# Editing a minibinder against ribonuclease VapC

Target, ribonuclease VapC from Methylobacteriaceae: MPSDAVPVAGRVFVDTNVFLYARDDRFPEKQAMARHWLEVLADRGLIVVSPQVLGELHAVILRGRLPIDPEDAQQTTLPLEEWSEGATDLALVGDAWSLWEQTRFQWWDCVILGSAIRAGCRFLLSEDYQHGREVEGMTIVNPFRALPESIFANS

Starting binder, 68 residues: LHDEIMRTYARFRRYRDMQTEDSDKEAARLANLLLLLMGYDGGDYSDIIQEIREFRVAAAARARARAQ

A model of the two together, with the target as the first chain:
Amino acid sequence: MPSDAVPVAGRVFVDTNVFLYARDDRFPEKQAMARHWLEVLADRGLIVVSPQVLGELHAVILRGRLPIDPEDAQQTTLPLEEWSEGATDLALVGDAWSLWEQTRFQWWDCVILGSAIRAGCRFLLSEDYQHGREVEGMTIVNPFRALPESIFANS
Amino acid sequence: LHDEIMRTYARFRRYRDMQTEDSDKEAARLANLLLLLMGYDGGDYSDIIQEIREFRVAAAARARARAQ
Repeated sequence: MPSDAVPVAGRVFVDTNVFLYARDDRFPEKQAMARHWLEVLADRGLIVVSPQVLGELHAVILRGRLPIDPEDAQQTTLPLEEWSEGATDLALVGDAWSLWEQTRFQWWDCVILGSAIRAGCRFLLSEDYQHGREVEGMTIVNPFRALPESIFANS
Repeated sequence: LHDEIMRTYARFRRYRDMQTEDSDKEAARLANLLLLLMGYDGGDYSDIIQEIREFRVAAAARARARAQ
């Protein structure tokens, strides 16, 4: 039996789309699932993002995809600022290149993977990759195919 | 949702007011949860947001003093 008790090692990198679905009334089932994931993870202090996630979220807001006025954009992303770790530096660019060689994901997705691995995240929460795929010890979890309890149930 | 926000805010205030290293960590965690929940509601929470900003400044100063 896996014996991994994960209150310390269970940090979760959350990609941009999870935050978008949590605010998107057009998809109420996905919205509810995204909100549930974010609430459980936030209550446990497990959320990690990067400045790239903030930038992507701001770009979506400014393009008018969400019903959020641009004046309110900073308030919308305020909690993500506190969860953000790291910077896009040359070391991360090198890591992203190696991750591209391993995965062949698009470049900016490889930068997200690199940010999550550098932060020591055990999980990457994203709809966009193969659910259950493992990259350098980090497991990709689709929030719409699993409940938060699944990442805690084996510990 | 509004009831959950106000409960979380009450918890945040309790830990914020204790000003120990452990209570500051709990208050910081609750502040982030509170910000997330308030973002869903669309109400005006500018007063609570300001309290969180002031807490973060004060907690950082306490942490720096403890670290010498």

The site is a largely helical surface of the target, with nonpolar residues such as L38, L78, P79 and W83 among charged ones such as R23, R35, E39, D43 and E82. The binder meets it mainly with helices 2 and 3. All structures and outcomes here come from computer modelling of the interface, not from measurement.

Each variant is built on, and compared with, the best design so far. Edited positions always belong to the binder.

## 1. L36K

Q: What is the predicted verdict on L36K?

A: Detrimental. L36, in helix 2, lies against target L38, E39 and W83. With lysine, the model cannot place the binder reliably. A charge is probably unwelcome on this largely nonpolar patch, despite the nearby glutamate.

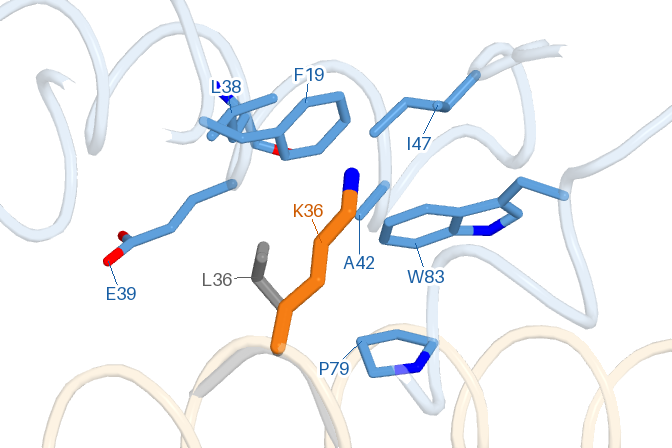
L36K laid onto the earlier pose near target L38, E39 and W83, with the old side chain gray, the new one orange and target residues blue. Each close-up shows one of several predicted models, with close polar atoms joined by dashes; the text counts only contacts that most of the models share.

## 2. R56D

Q: Can R56D be expected to help the binder engage the target?

A: No, it is predicted to hurt. R56, in helix 3, rests against target E82 and forms a salt bridge with it. The variant has no dependable pose, plausibly because aspartate replaces attraction with repulsion.

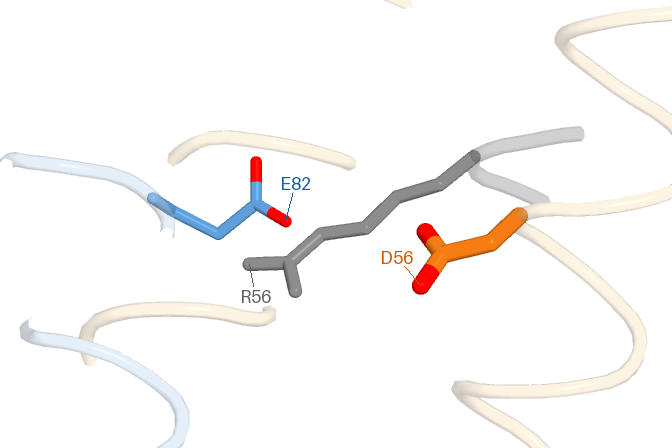
R56D beside target E82.

## 3. N32I

Q: What happens to predicted affinity when N32I is introduced?

A: It falls. N32, in helix 2, sits against target W83, and isoleucine leaves the docking uncertain. A branched, nonpolar side chain may fit poorly where a small amide did.

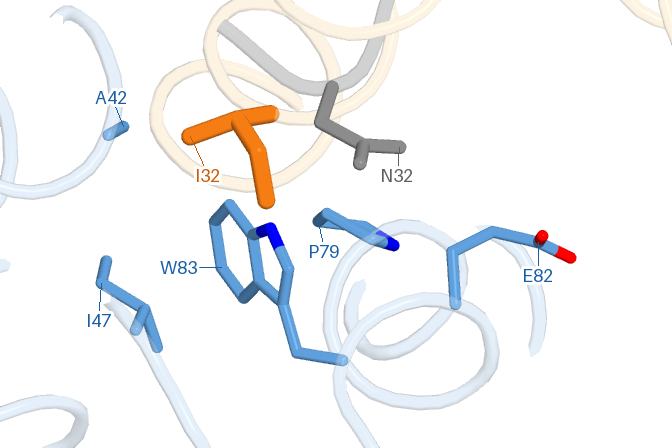
N32I laid onto the earlier pose near target A42, E82 and W83.

## 4. N32W/Y40V/R56N

Q: What is the predicted verdict on N32W/Y40V/R56N?

A: Detrimental. The edits add bulk beside target W83, remove the helix 2 ring that lies on target A22 and R35, and take away the charge paired with target E82. No convincing complex emerges, and the blame cannot be divided.

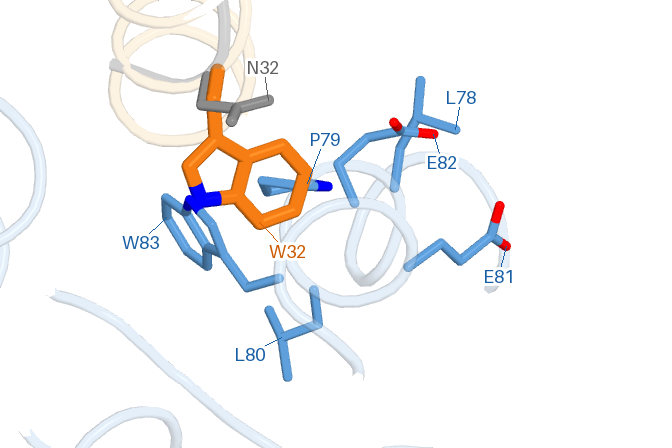
N32W laid onto the earlier pose near target P79, E82 and W83.

## 5. R56A

Q: Is R56A expected to benefit target engagement?

A: No, the predicted effect is detrimental, and the pose is again unreliable. Alanine cannot repel target E82 as aspartate could, so losing the arginine's salt bridge and packing seems enough to do harm.

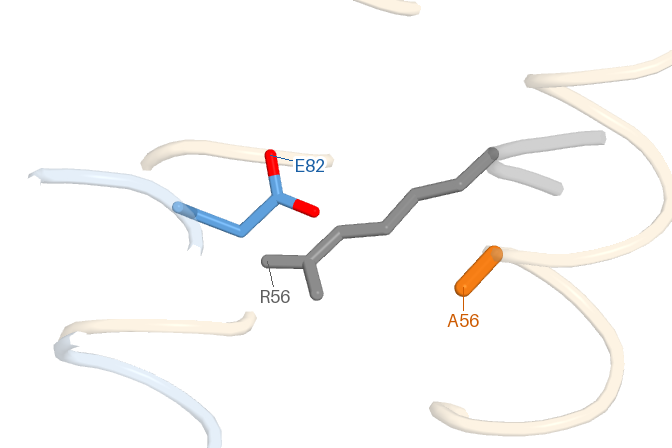
R56A beside target E82.

## 6. L36G

Q: How does modelled affinity respond to L36G?

A: It holds about steady. Glycine gives up target L38 and E39 and only grazes W83, but the binder shifts. Binder N32 trades packing on target W83 for a hydrogen bond to it and contact with A42. Binder L35 moves from target L78 to W83, and binder R56 loses its packing against E82. The gains may offset the losses, but the starting design stays.

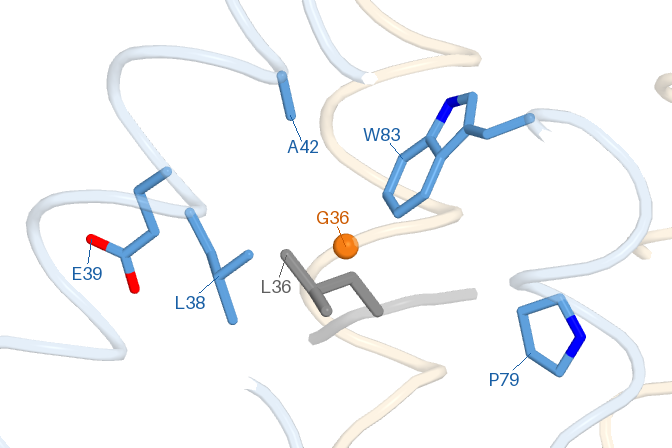
L36G near target L38, E39 and W83.

## 7. R11E/L35E/L36Y

Q: What is the predicted verdict on R11E/L35E/L36Y?

A: Detrimental, with no trustworthy pose. R11, in helix 1, only brushes target D43, while L35, in helix 2, covers target L78 and P79. Putting a charge on that nonpolar pair could be costly, as could crowding position 36, but neither edit is tested alone.

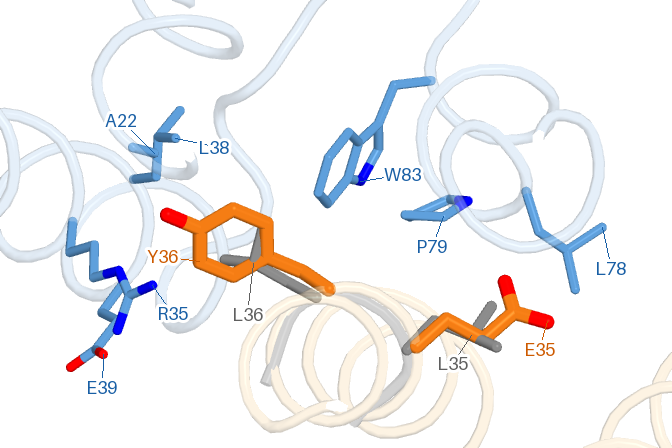
L36Y and L35E laid onto the earlier pose near target L38, L78, P79 and W83.

## 8. Y40W

Q: Can Y40W be regarded as beneficial in the model?

A: Yes, the predicted gain is large. Tryptophan keeps tyrosine's contacts with target A22 and R35 and also reaches L38, while binder N32 picks up target E82. The broader ring probably covers more nonpolar surface in this pose. Y40W is carried forward.

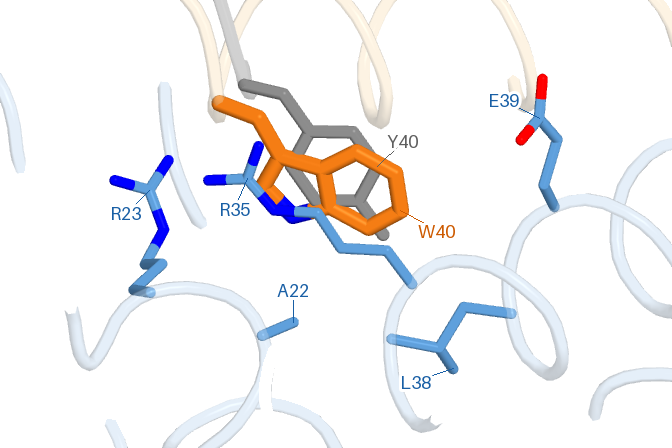
Y40W near target A22, R35 and L38.

## 9. N32F

Q: What happens to predicted affinity with N32F?

A: It falls steeply. N32 now nestles against target E82 and W83, and with phenylalanine the model finds no convincing placement. Together with N32I, this suggests that the position needs something small or polar.

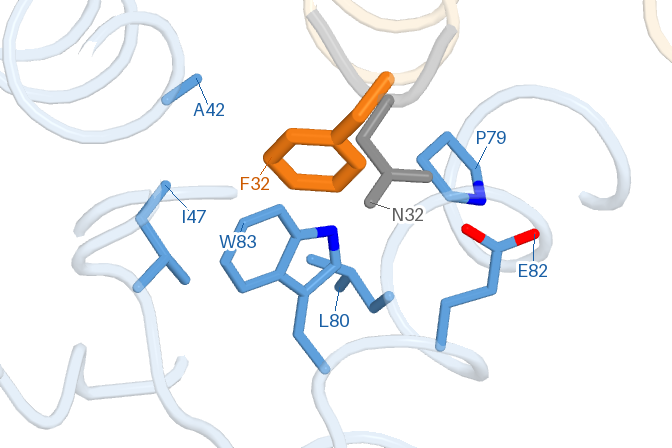
N32F near target A42, E82 and W83.

## 10. G39F

Q: What is the predicted verdict on G39F?

A: Strongly beneficial. G39, in helix 2, offers only a backbone hydrogen bond to target R23. Phenylalanine keeps that bond and settles against target F19, R23, T76 and L80, apparently filling a vacant pocket.

The pose shifts too. Binder N32 gains target A42 and a hydrogen bond to W83, and binder L35 reaches E82. Binder E4 leaves the like charge of target E39, at the price of the binder's R11 salt bridge and R29 backbone hydrogen bond to target D43. Y40W/G39F becomes the best design so far.

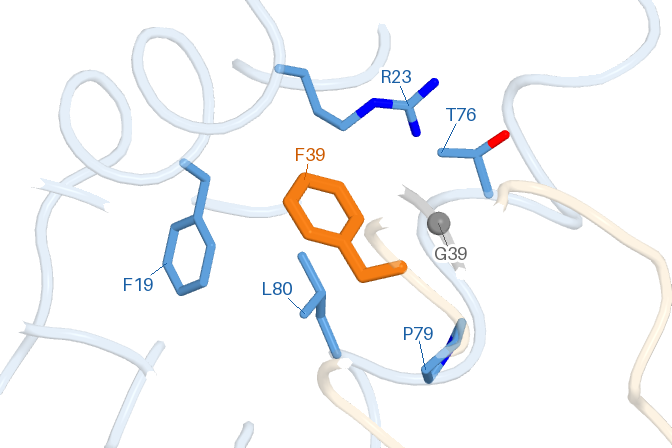
G39F among target F19, R23, T76 and L80.

## 11. I49V

Q: Is I49V expected to improve engagement of the target?

A: No, it is predicted to be inconsequential. In helix 3, valine touches target L78, P79 and E82 just as isoleucine does, so the extra carbon seems dispensable. The edit is not kept here.

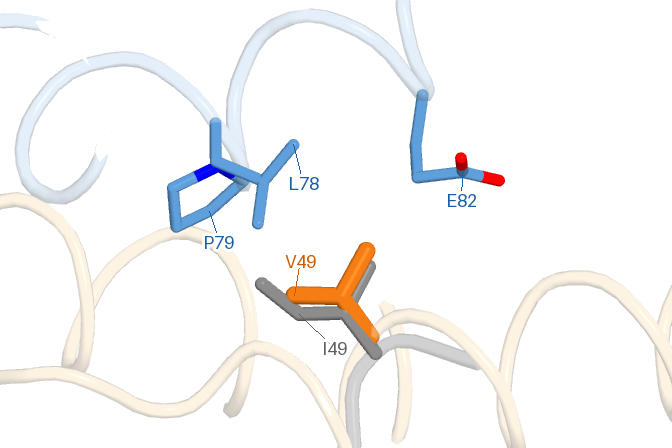
I49V near target L78, P79 and E82.

## 12. K25R

Q: What does K25R do to computed affinity?

A: Affinity is predicted to hold about steady. Neither residue makes lasting contact with the target from this helix 2 position, and the charge is unchanged. K25 stays.

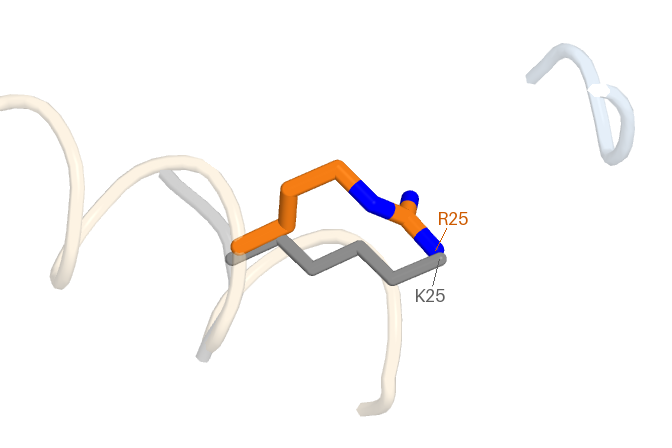
K25R, with no target residue close enough to be drawn.

## 13. S46R

Q: What is the predicted verdict on S46R?

A: Neutral. Serine, in helix 3, just skims target L78, whereas arginine lies against it. The added contact brings no clear benefit, and the edit is dropped.

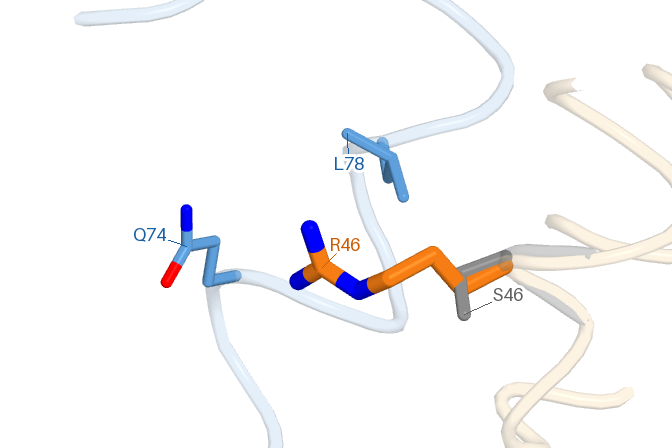
S46R near target Q74 and L78.

## 14. R29F/L36A/R53F

Q: Can R29F/L36A/R53F be expected to benefit binding?

A: No, it is predicted to be highly detrimental. The phenylalanines still touch the target, but the salt bridges from R29 (helix 2) to target D43 and from R53 (helix 3) to target E81 and E82 are gone. A36 loses target L38 and E39 and scarcely reaches W83. New packing of binder R56 on target E82 does not compensate. The lost charge pairs are plausible culprits, though no edit is isolated.

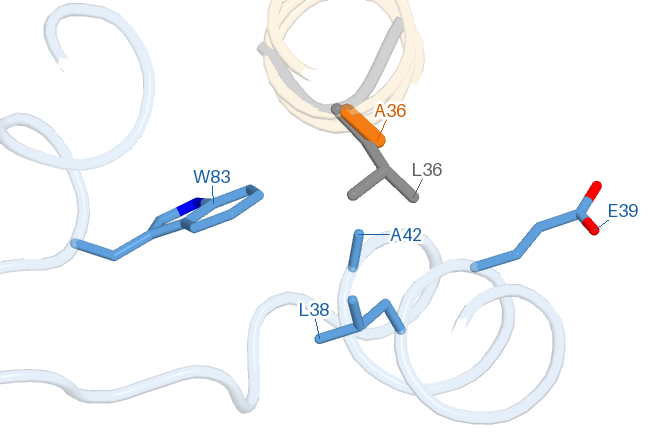
L36A near target L38, E39, A42 and W83.

## 15. F39M

Q: What happens to predicted affinity when F39M is introduced?

A: It drops sharply. Methionine keeps target F19, L80 and the backbone bond to R23, and adds P79, but no longer lies against R23 or T76. Binder M38 also loses target P79. A flexible chain seems to fill this pocket less well than a flat ring.

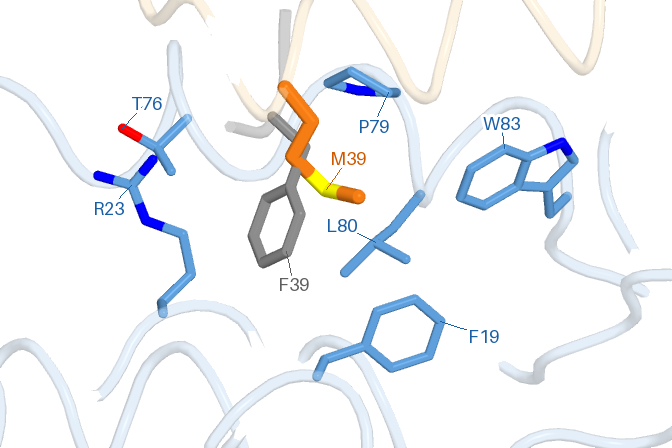
F39M among target F19, R23, T76, P79 and L80.

## 16. L33K/W40Y/I49V

Q: What is the predicted verdict on L33K/W40Y/I49V?

A: Beneficial. Position 33, in helix 2, has no persistent target contact in this pose as either residue. W40 by now rests only on target R35; tyrosine keeps that contact and adds a backbone hydrogen bond to target R23. V49 holds target L78 and P79 but loses E82.

The new bond may help, as may replacing a probably exposed leucine, but no edit can take sole credit. All three are carried forward.

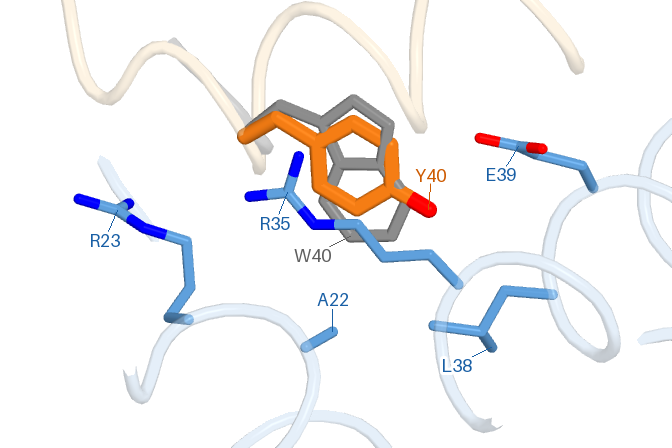
W40Y near target R23 and R35.

## 17. R29Y/F39Q/Y40T

Q: Is R29Y/F39Q/Y40T expected to be beneficial for target engagement?

A: No, a large loss is predicted. Y29 touches target M1 and D43 but forms no salt bridge. Q39 contacts target P79 and L80, giving up F19, T76 and packing against R23, while T40 loses target R35. Positions 39 and 40 still bond to R23 through the backbone, so those bonds alone seem insufficient. The individual costs are unresolved.

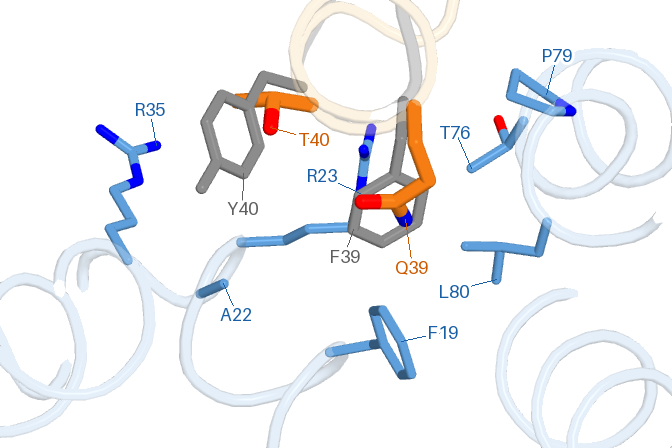
F39Q and Y40T near target F19, R23, R35 and L80.

## What the target favors

The best design overall is variant 16, which differs from the start by L33K/G39F/I49V, with position 40 back to tyrosine. It is predicted to bind far better than the starting design, and its interface is modelled with confidence.

Final binder: LHDEIMRTYARFRRYRDMQTEDSDKEAARLANKLLLLMFYDGGDYSDIVQEIREFRVAAAARARARAQ

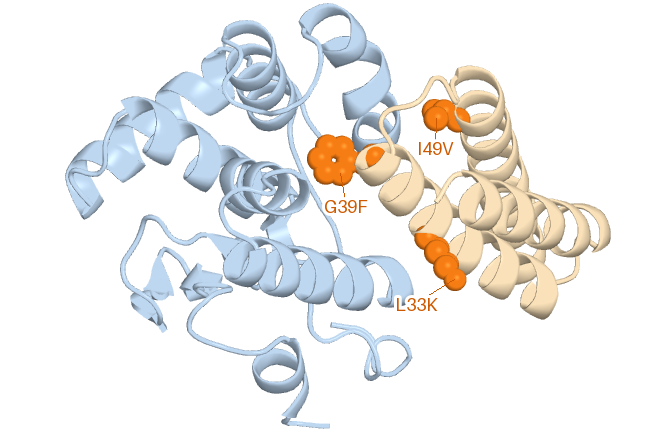
The whole final complex, with the target pale blue, the binder pale orange and side chains that differ from the start as orange spheres.

The predictions favor phenylalanine at binder position 39, against target F19, R23, T76 and L80. Beside it they favor an aromatic residue at 40, on target R35: tryptophan does better in the early pose, while tyrosine features in the best design. Binder N32 suits the space by target A42 and W83, where its amide can form hydrogen bonds.

Nonpolar binder residues L35, L36, M38 and V49 cover the patch around target L38, L78, P79 and W83. Position 49 accepts valine or isoleucine, and 36 tolerates glycine in the starting design, with a change of pose. Binder R29, R53 and R56 pair with target D43, E81 and E82, though only R56 is tested alone. The edits tried at 25 and 46 make little difference.

The predictions argue against bulky nonpolar residues at 32, lysine at 36, replacing the ring at 39 with a flexible chain, and removing the arginine at 56.